# A nanobody on an S24 family peptidase: mutations across the interface

The target is an S24 family peptidase from *Piscirickettsia salmonis*, possibly a single domain of it. This family also includes LexA, a bacterial repressor that cleaves itself.

Target sequence: MRYVWSNAKNVTNKCFATEQKDSSMSPIIPIDSLLIIDPSKEARDGDYILLLVGKNILLRRYLDAGDTKYYELLNPKFDGIKKEMTKKNRILGVTISVELKL

The binder is a nanobody, a single antibody domain that meets its target mainly through three loops, CDR1, CDR2 and CDR3. Residues are numbered sequentially along each chain as shown, not by an antibody scheme.

Starting design: QVQLQESGGGLVQTGGSLRLSCKASGRLSENSVMAWSRQAPGKQREFVASIFLRFDFTYYSGSVKGRFTVSRDNAKETVYLQMNDLKPEDSAVYYCAALVSGVNRGRFRVRRYWGRGTQVTVSS

Predicted complex (target, then binder):
């Protein structure tokens, strides 16, 4: 059995867990990291978000430049690491905890 | 506590199809992620596909994308893996898994459950 402690009182029954399954956020957030997601939290600049891109659910860093919002992946080996968000890009929740799998 | 039981494995020719089922006993919440993994002899277990029960969104490993489809029934008690265009390298024991989370007495808890597996063998 595994459990994750939250430092905030805001952990609710709406929060859910998932695992990072690609290398797009490596090495900062490695594959198989456990992610705790709060879908009720509003994303702020620098947050890690679970994001719908096309038909895929992906972990990205959220950037808020005021007039324009972006998402980025952290692995520099990928092309196109920073992209402007569109209305097709739904934020499913904000990452409130990451647990590394050693 | 959740128990998972896979079925639908068997022997199939290259290019053929199989449909695996994973039946869950016990309570799954809408916040659960159900997944398929596989393990061939002498190899590490590898991720195949997953489905977010809350959103019905799916994710596939590169090796199976376009050939395999994960789905579920409306009762959210059974998850399926439709495997098309099977290849010898798809031969493995296929495992169903559930990542189940929730709040219990103010603590956020995450549990992972595994099924016993079902054998898939793809012959030339």
């Amino acid at each position: 059995m595994r459990y994750v402690w939250s430092n905030a009182k805001n952990v609710t029954n709406k929060c859910f867990a998932t695992e990072q399954k690609d290398s797009s956020m490596s090495p900062i957030i490695p594959i198989d990291s456990l992610l705790i997601i709060d879908p009720s939290k509003e994303a702020r600049d620098g947050d890690y978000i679970l994001l719908l891109v096309g038909k895929n659910i992906l972990l990205r860093r959220y950037l808020d430049a005021g007039d324009t919002k972006y998402y980025e992946l952290l692995n520099p080996k990928f092309d196109g690491i920073k992209k402007e968000m569109t209305k097709k890009n739904r934020i499913l929740g904000v990452t409130i905890s990451v647990e590394l799998k050693l | 506590q959740v128990q998972l039981q896979e079925s639908g494995g068997g022997l199939v020719q290259t290019g053929g199809s199989l449909r695996l089922s994973c039946k869950a006993s016990g309570r799954l919440s809408e916040n659960s992620v159900m997944a398929w993994s596989r393990q061939a002899p002498g190899k590490q277990r590898e991720f195949v596909a997953s489905i977010f029960l809350r959103f019905d969104f799916t994710y596939y490993s590169g090796s199976v994308k376009g050939r395999f489809t994960v789905s579920r029934d409306n009762a959210k008690e059974t998850v399926y893996l439709q495997m098309n265009d099977l290849k010898p390298e798809d031969s493995a024991v296929y495992y169903c898994a559930a990542l189940v989370s929730g709040v219990n007495r103010g603590r956020f808890r995450v549990r992972r459950y595994w099924g016993r597996g079902t054998q898939v063998t793809v012959s030339s």

Every structure here is a computer model, and every effect on binding is a prediction scored from such models, not a measurement.

In the starting model, CDR2 lies over a largely hydrophobic strand surface. Binder F52 packs against target T18, L50 and I57, F55 against F16 and L92, and F57 against L52, I57 and L92. Y59 rests on K21, and R54 reaches K14 and P39. In CDR1, N31 hydrogen-bonds to the backbone of N13 and C15. CDR3 covers the rest: F108 sits among V11, C15, F16 and I36, L99 on A17 and T18, and R107 on W5, while R112 forms a salt bridge with E19 but lies near the like-charged R2. This design is the first incumbent.

1. What does trial 1, F55L/R107S, do to the incumbent? F55, in CDR2, packs on target F16 and L92. R107, in CDR3, packs on W5.
Result: The pair is predicted to be strongly damaging, and the incumbent stays. The model no longer places the binder reliably, so there are no new contacts to read. Leucine lacks the aromatic ring that F55 sets against F16, which may contribute, but the two mutations are not separated.

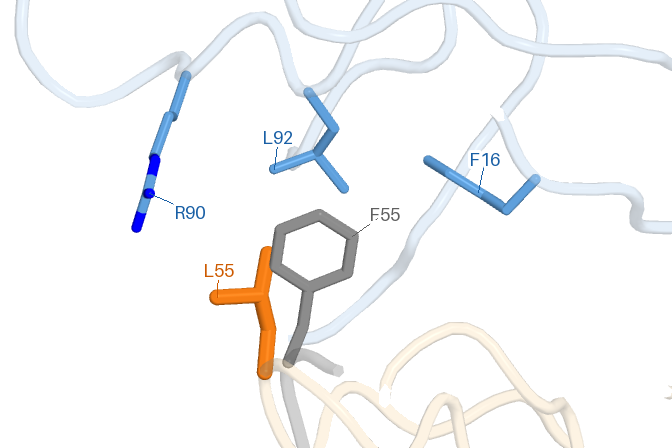
Close-up of F55L, with the old side chain in gray, the new one in orange, and target residues F16, R90 and L92 in blue. Each close-up shows one of several predicted models, with close polar atoms joined by dashes; the description keeps to bonds found in a majority of the models.

2. How does F57L/R109W, trial 2, compare with the incumbent? F57, in CDR2, packs on target L52, I57 and L92. R109, in CDR3, has no steady contact with the target.
Result: The double mutant is superior by the score and becomes the incumbent. L57 keeps all three of F57's contacts, and W109 now packs on W5, joined there by N104. K65 gains a hydrogen bond to N56, while Y59 lets go of K21. A likely reason is the new aromatic contact at W5, though the pair is scored only together.

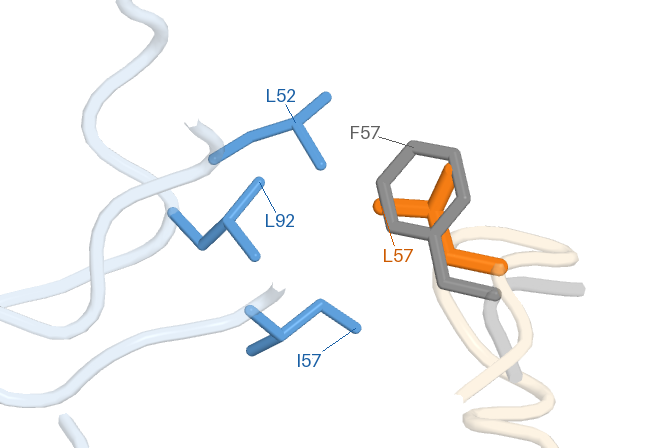
Close-up of F57L, with target residues L52, I57 and L92.

3. Does S29W/N31G, trial 3, help or harm? Both positions are in CDR1. S29 has no steady target contact, whereas N31 hydrogen-bonds to the backbone of N13 and C15 and packs on F16.
Result: This pair is predicted to destabilize the complex, so the incumbent is kept. W29 still finds no steady contact, and G31 only grazes F16. Glycine has no side chain with which to make N31's hydrogen bonds, a plausible cause of the loss.

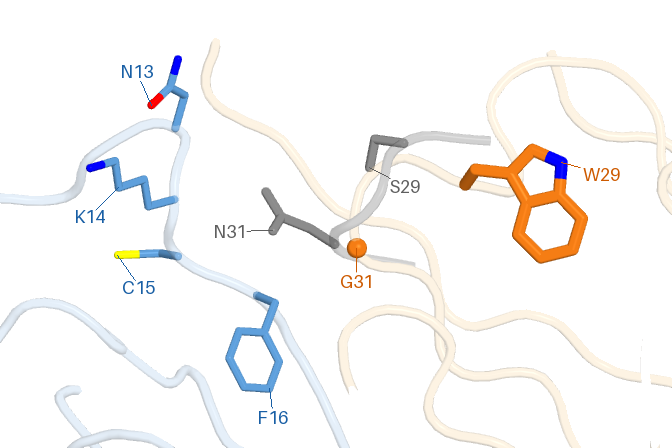
Close-up of N31G and S29W, with target residues N13, K14, C15 and F16.

4. What follows from W109R, trial 4, made alone? W109, in CDR3, packs on target W5.
Result: By the score, the mutant is inferior, and W109 stays in the incumbent. R109 still packs on W5, but N104 and R107 both lose their contacts with that residue. Arginine offers less hydrophobic surface than tryptophan, which probably weakens this cluster. Because the mutation stands alone, the drop belongs to it.

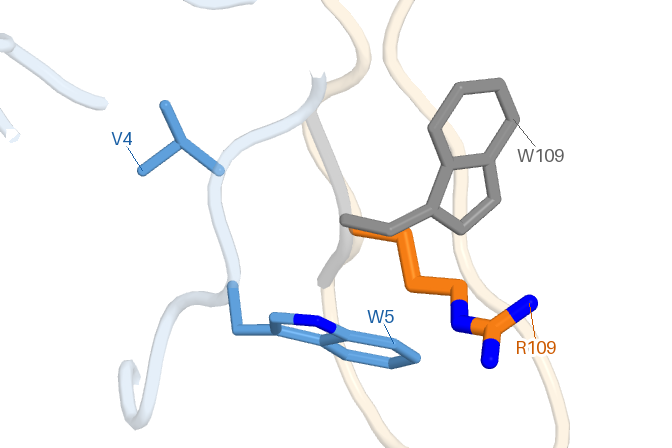
Close-up of W109R, with target residues V4 and W5.

5. How does the complex respond to F108R/R111Y in trial 5? F108, in CDR3, packs on S6, V11, C15, F16, A17 and I36, and its backbone hydrogen-bonds to that of S6. Nearby, R111 makes only slight contact with M1 and Y3.
Result: The combination is far inferior by the score, leaving the incumbent in place. No dependable placement of the binder emerges. Putting a positive charge among mostly hydrophobic neighbors is a likely problem, although R111Y may also play a part.

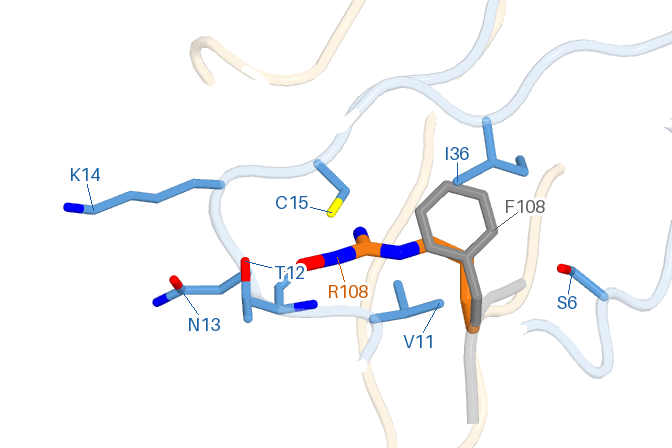
Close-up of F108R, with target residues S6, V11, T12, N13, K14, C15 and I36.

6. Does trial 6, N104R, change the prediction? N104, in CDR3, packs on target W5, beside W109 and R107.
Result: N104R is predicted to be tolerated, scoring about level with the incumbent, which is retained. R104 touches W5 only lightly. Since weakening this contact costs almost nothing, N104 probably contributes little of its own.

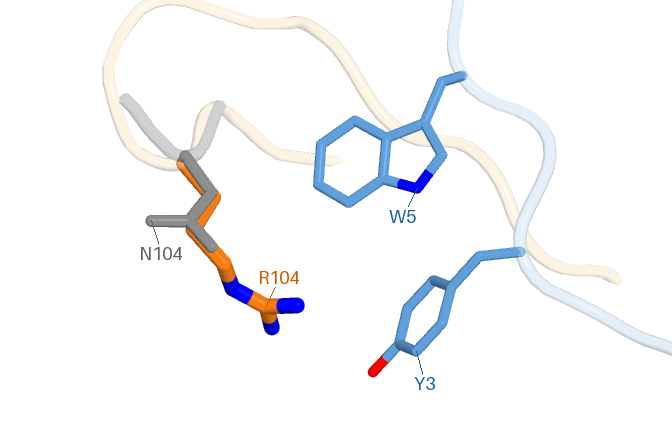
Close-up of N104R, with target residues Y3 and W5.

7. What is the effect of R107Y/R112W, trial 7? Both residues are in CDR3. R107 packs on W5, and R112 forms a salt bridge with E19.
Result: The double mutant is predicted to be damaging, and the incumbent remains. Y107 still packs on W5. W112 packs on E19 and hydrogen-bonds to it, but cannot replace the salt bridge because tryptophan is uncharged. That may explain some of the loss, though N104 also leaves W5 and K65 loses its bond to N56.

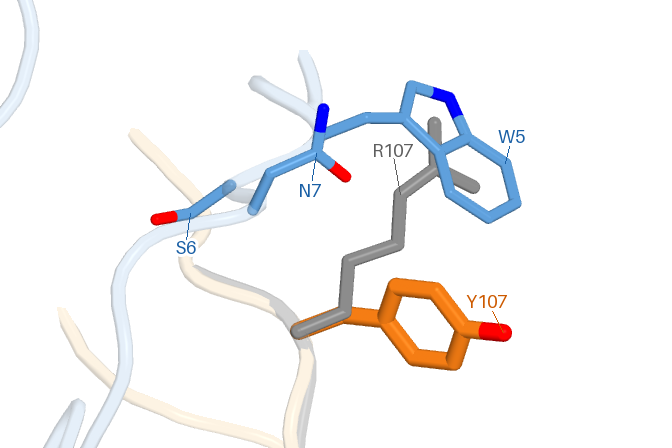
Close-up of R107Y, with target residues W5, S6 and N7.

8. Where does L99W/W109I, trial 8, leave the design? In CDR3, L99 packs on target A17 and T18, while W109 packs on W5.
Result: The pair is predicted to destabilize the complex severely, so neither mutation is carried forward. The binder's position can no longer be modelled with confidence. Tryptophan is much larger than leucine and may crowd the surface around A17, but the loss of W109 is an equally open explanation.

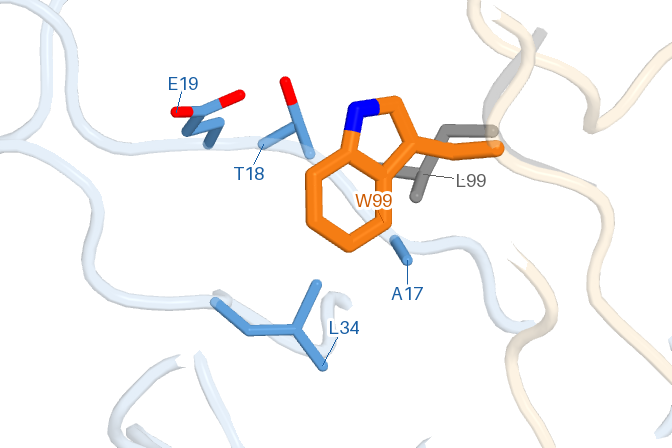
Close-up of L99W, with target residues A17, T18, E19 and L34.

9. What does F52Y/R54L, trial 9, do in CDR2? F52 packs on F16, T18 and I57, and R54 packs on F16 and P39.
Result: Together the mutations are predicted to be advantageous, and both enter the incumbent. Y52 keeps F52's packing and adds a hydrogen bond to T18, while L54 packs on K14 and F16. Some contacts are lost, including N31's bond to the backbone of N13. The likeliest benefit is tyrosine's hydroxyl, which adds polarity without giving up the ring, but R54L could share the credit.

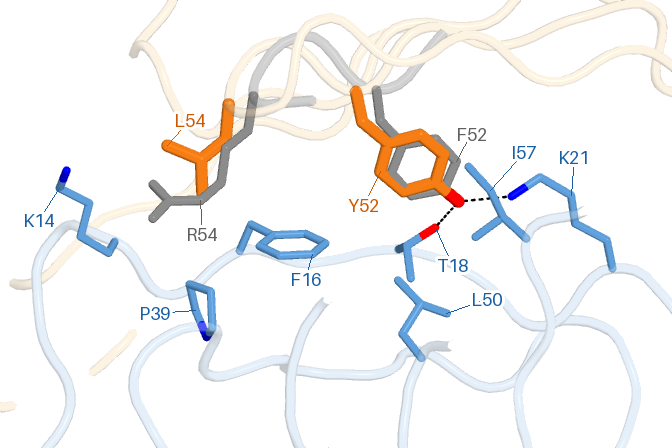
Close-up of F52Y and R54L, with target residues K14, F16, T18, K21, P39, L50 and I57.

10. Is R107Y/F108Y, trial 10, better or worse than the incumbent? R107 packs on W5. F108 packs on V11, C15, F16 and I36, with a backbone hydrogen bond to S6.
Result: It is inferior by the score, and the incumbent holds. Y107 remains on W5. Y108 gains side-chain hydrogen bonds to the backbone of C15 and F16 but loses its packing on F16 and its backbone bond to S6. A hydroxyl probably suits these hydrophobic surroundings poorly, though R107Y may also contribute.

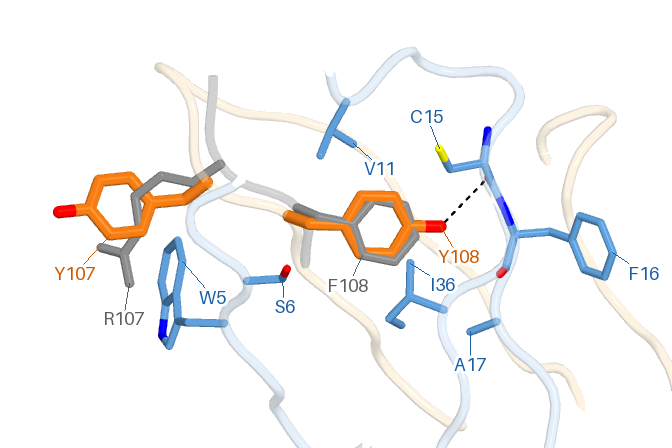
Close-up of F108Y and R107Y, with target residues W5, S6, V11, C15, F16, A17 and I36.

11. How does trial 11, N31S/F108Y, fare? N31, in CDR1, hydrogen-bonds to the backbone of C15 and packs on F16. F108 has the same contacts as in trial 10.
Result: The pair is predicted to be damaging, so the incumbent is unchanged. S31 bonds to the backbone of N13 and C15 but trades F16 for K14. Y108 keeps F16 and I36, loses V11, and bonds to the backbone of A17. The added hydroxyl is again a possible cost, yet serine's smaller side chain could matter too.

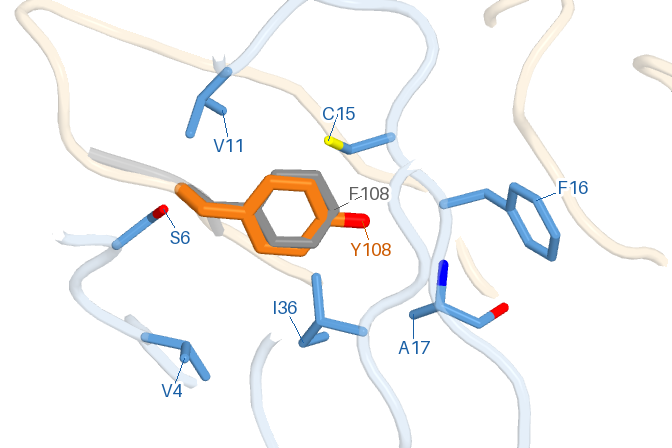
Close-up of F108Y, with target residues V4, S6, V11, C15, F16, A17 and I36.

12. What happens with V33I/Y52F in trial 12? V33, in CDR1, lightly touches F16, A17 and T18. Y52 packs on F16, T18 and I57 and hydrogen-bonds to T18.
Result: This combination is far inferior by the score, and the incumbent stands. I33 now packs on T18, and F52 keeps all the packing but not the hydrogen bond, since phenylalanine has no hydroxyl. That loss fits the direction of the result, but the contacts do not explain its size.

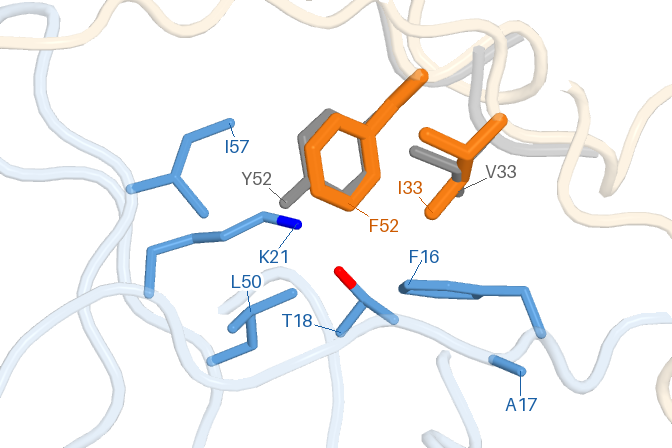
Close-up of Y52F and V33I, with target residues F16, A17, T18, K21, L50 and I57.

13. What does Y59A, trial 13, do by itself? Y59, in CDR2, packs on target K21, N56 and I57.
Result: The mutation is predicted to stabilize the complex and joins the incumbent. A59 keeps only the contact with I57. The contact list shows losses and no gains, so it does not explain the improvement. It does suggest that the large ring is not needed here.

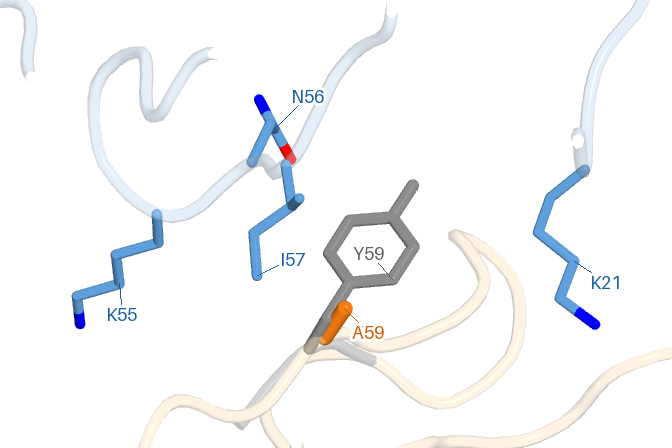
Close-up of Y59A, with target residues K21, K55, N56 and I57.

14. Can the complex absorb Y52G/R107H, trial 14? Y52 packs on F16, T18 and I57 and hydrogen-bonds to T18, while R107 packs on W5.
Result: The prediction is strongly damaging, and the incumbent is kept. The model gives no reliable arrangement of the two partners. Glycine removes the whole side chain that makes Y52's contacts, a probable factor, though R107H is not tested apart from it.

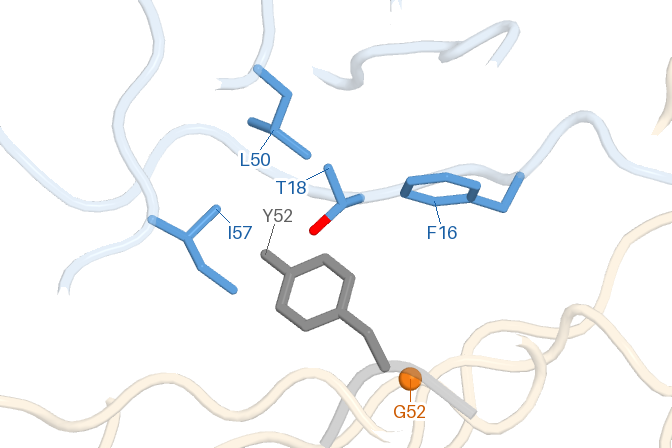
Close-up of Y52G, with target residues F16, T18, L50 and I57.

15. What does R107N, trial 15, reveal on its own? R107 packs on target W5.
Result: The mutant is inferior by the score, so R107 remains. N107 still packs on W5, while L99 loses its contact with L34. Asparagine lacks arginine's positive charge, which can interact favorably with an aromatic ring, and this may be the cost. With no second mutation, the loss is due to R107N.

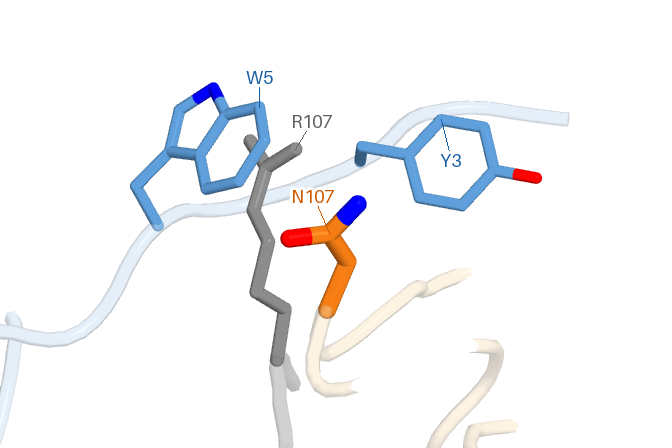
Close-up of R107N, with target residues Y3 and W5.

16. How does Y52R/L99A, trial 16, compare? Y52 has the contacts described in trial 14, and L99 packs on T18, E19 and L34.
Result: The pair is predicted to be highly destabilizing, and the incumbent survives. Confidence in the modelled placement is lost. Arginine brings a charge toward hydrophobic F16 and I57, a likely difficulty, but L99A also shortens a packing side chain, so the blame cannot be divided.

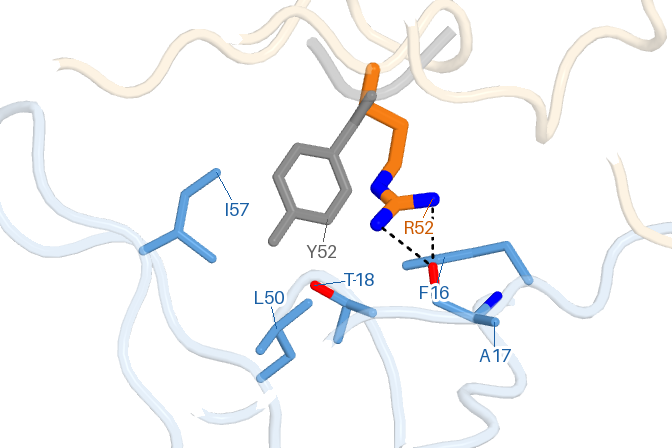
Close-up of Y52R, with target residues F16, A17, T18, L50 and I57.

17. What becomes of the complex with F55M/R112H, trial 17? F55 packs on F16 and L92, and R112 forms a salt bridge with E19.
Result: The double mutant is far inferior by the score and is not carried forward. M55 merely brushes R90, H112 packs on R2 instead of pairing with E19, and Y52 loses its contacts with T18 and I57. Methionine has no aromatic ring to offer F16, one possible reason among several.

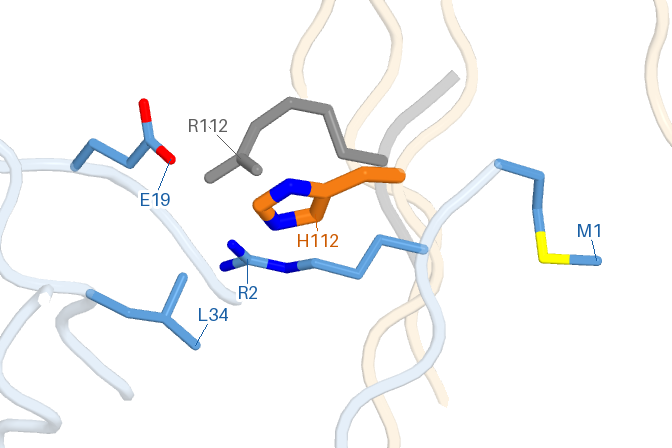
Close-up of R112H, with target residues M1, R2, E19 and L34.

The overall best design is the incumbent left by trial 13. It carries F52Y/R54L/F57L/Y59A/R109W and is far superior by the score to the starting design.

Final design: QVQLQESGGGLVQTGGSLRLSCKASGRLSENSVMAWSRQAPGKQREFVASIYLLFDLTAYSGSVKGRFTVSRDNAKETVYLQMNDLKPEDSAVYYCAALVSGVNRGRFWVRRYWGRGTQVTVSS

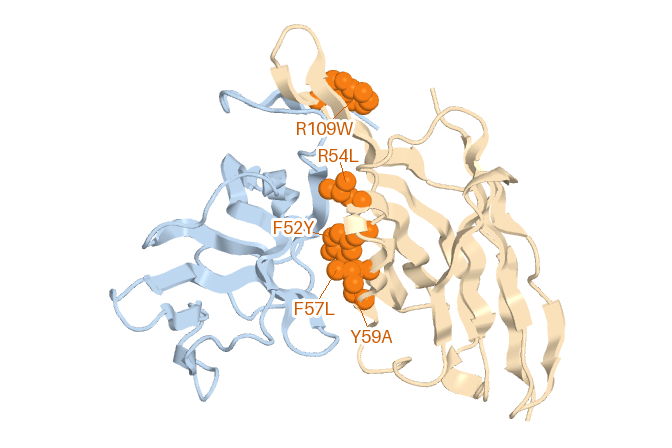
The whole final complex, with the target in pale blue, the binder in pale orange, and the side chains that differ from the start as orange spheres.

What does this target want from a binder? At W5, the predictions favor W109 and R107 together: W109R and R107N each lose when made alone. N104, beside them, is more forgiving. Around V11, C15, F16 and I36, they favor a purely hydrophobic aromatic, F108. Tyrosine and arginine there appear only in losing pairs.

On the CDR2 side, position 52 seems to want an aromatic ring with a hydroxyl, able to pack on F16 and I57 and hydrogen-bond to T18. Position 55 seems to want phenylalanine against F16 and L92. Leucine serves at 54 and 57, although each arrived with a partner. At 59, small alanine is favored over tyrosine, and that result stands alone.

The evidence is less separate elsewhere. N31 suits the exposed backbone of N13 and C15, R112 suits the negative charge of E19, and L99 suits the surface around T18 and L34, but every replacement at these positions was tested in a pair. What the predictions advise against is placing charge among the hydrophobic residues, giving up the R112 salt bridge, or trimming the aromatic side chains at 52, 55 and 109. They also caution against counting contacts alone, since Y59A scores better while touching less.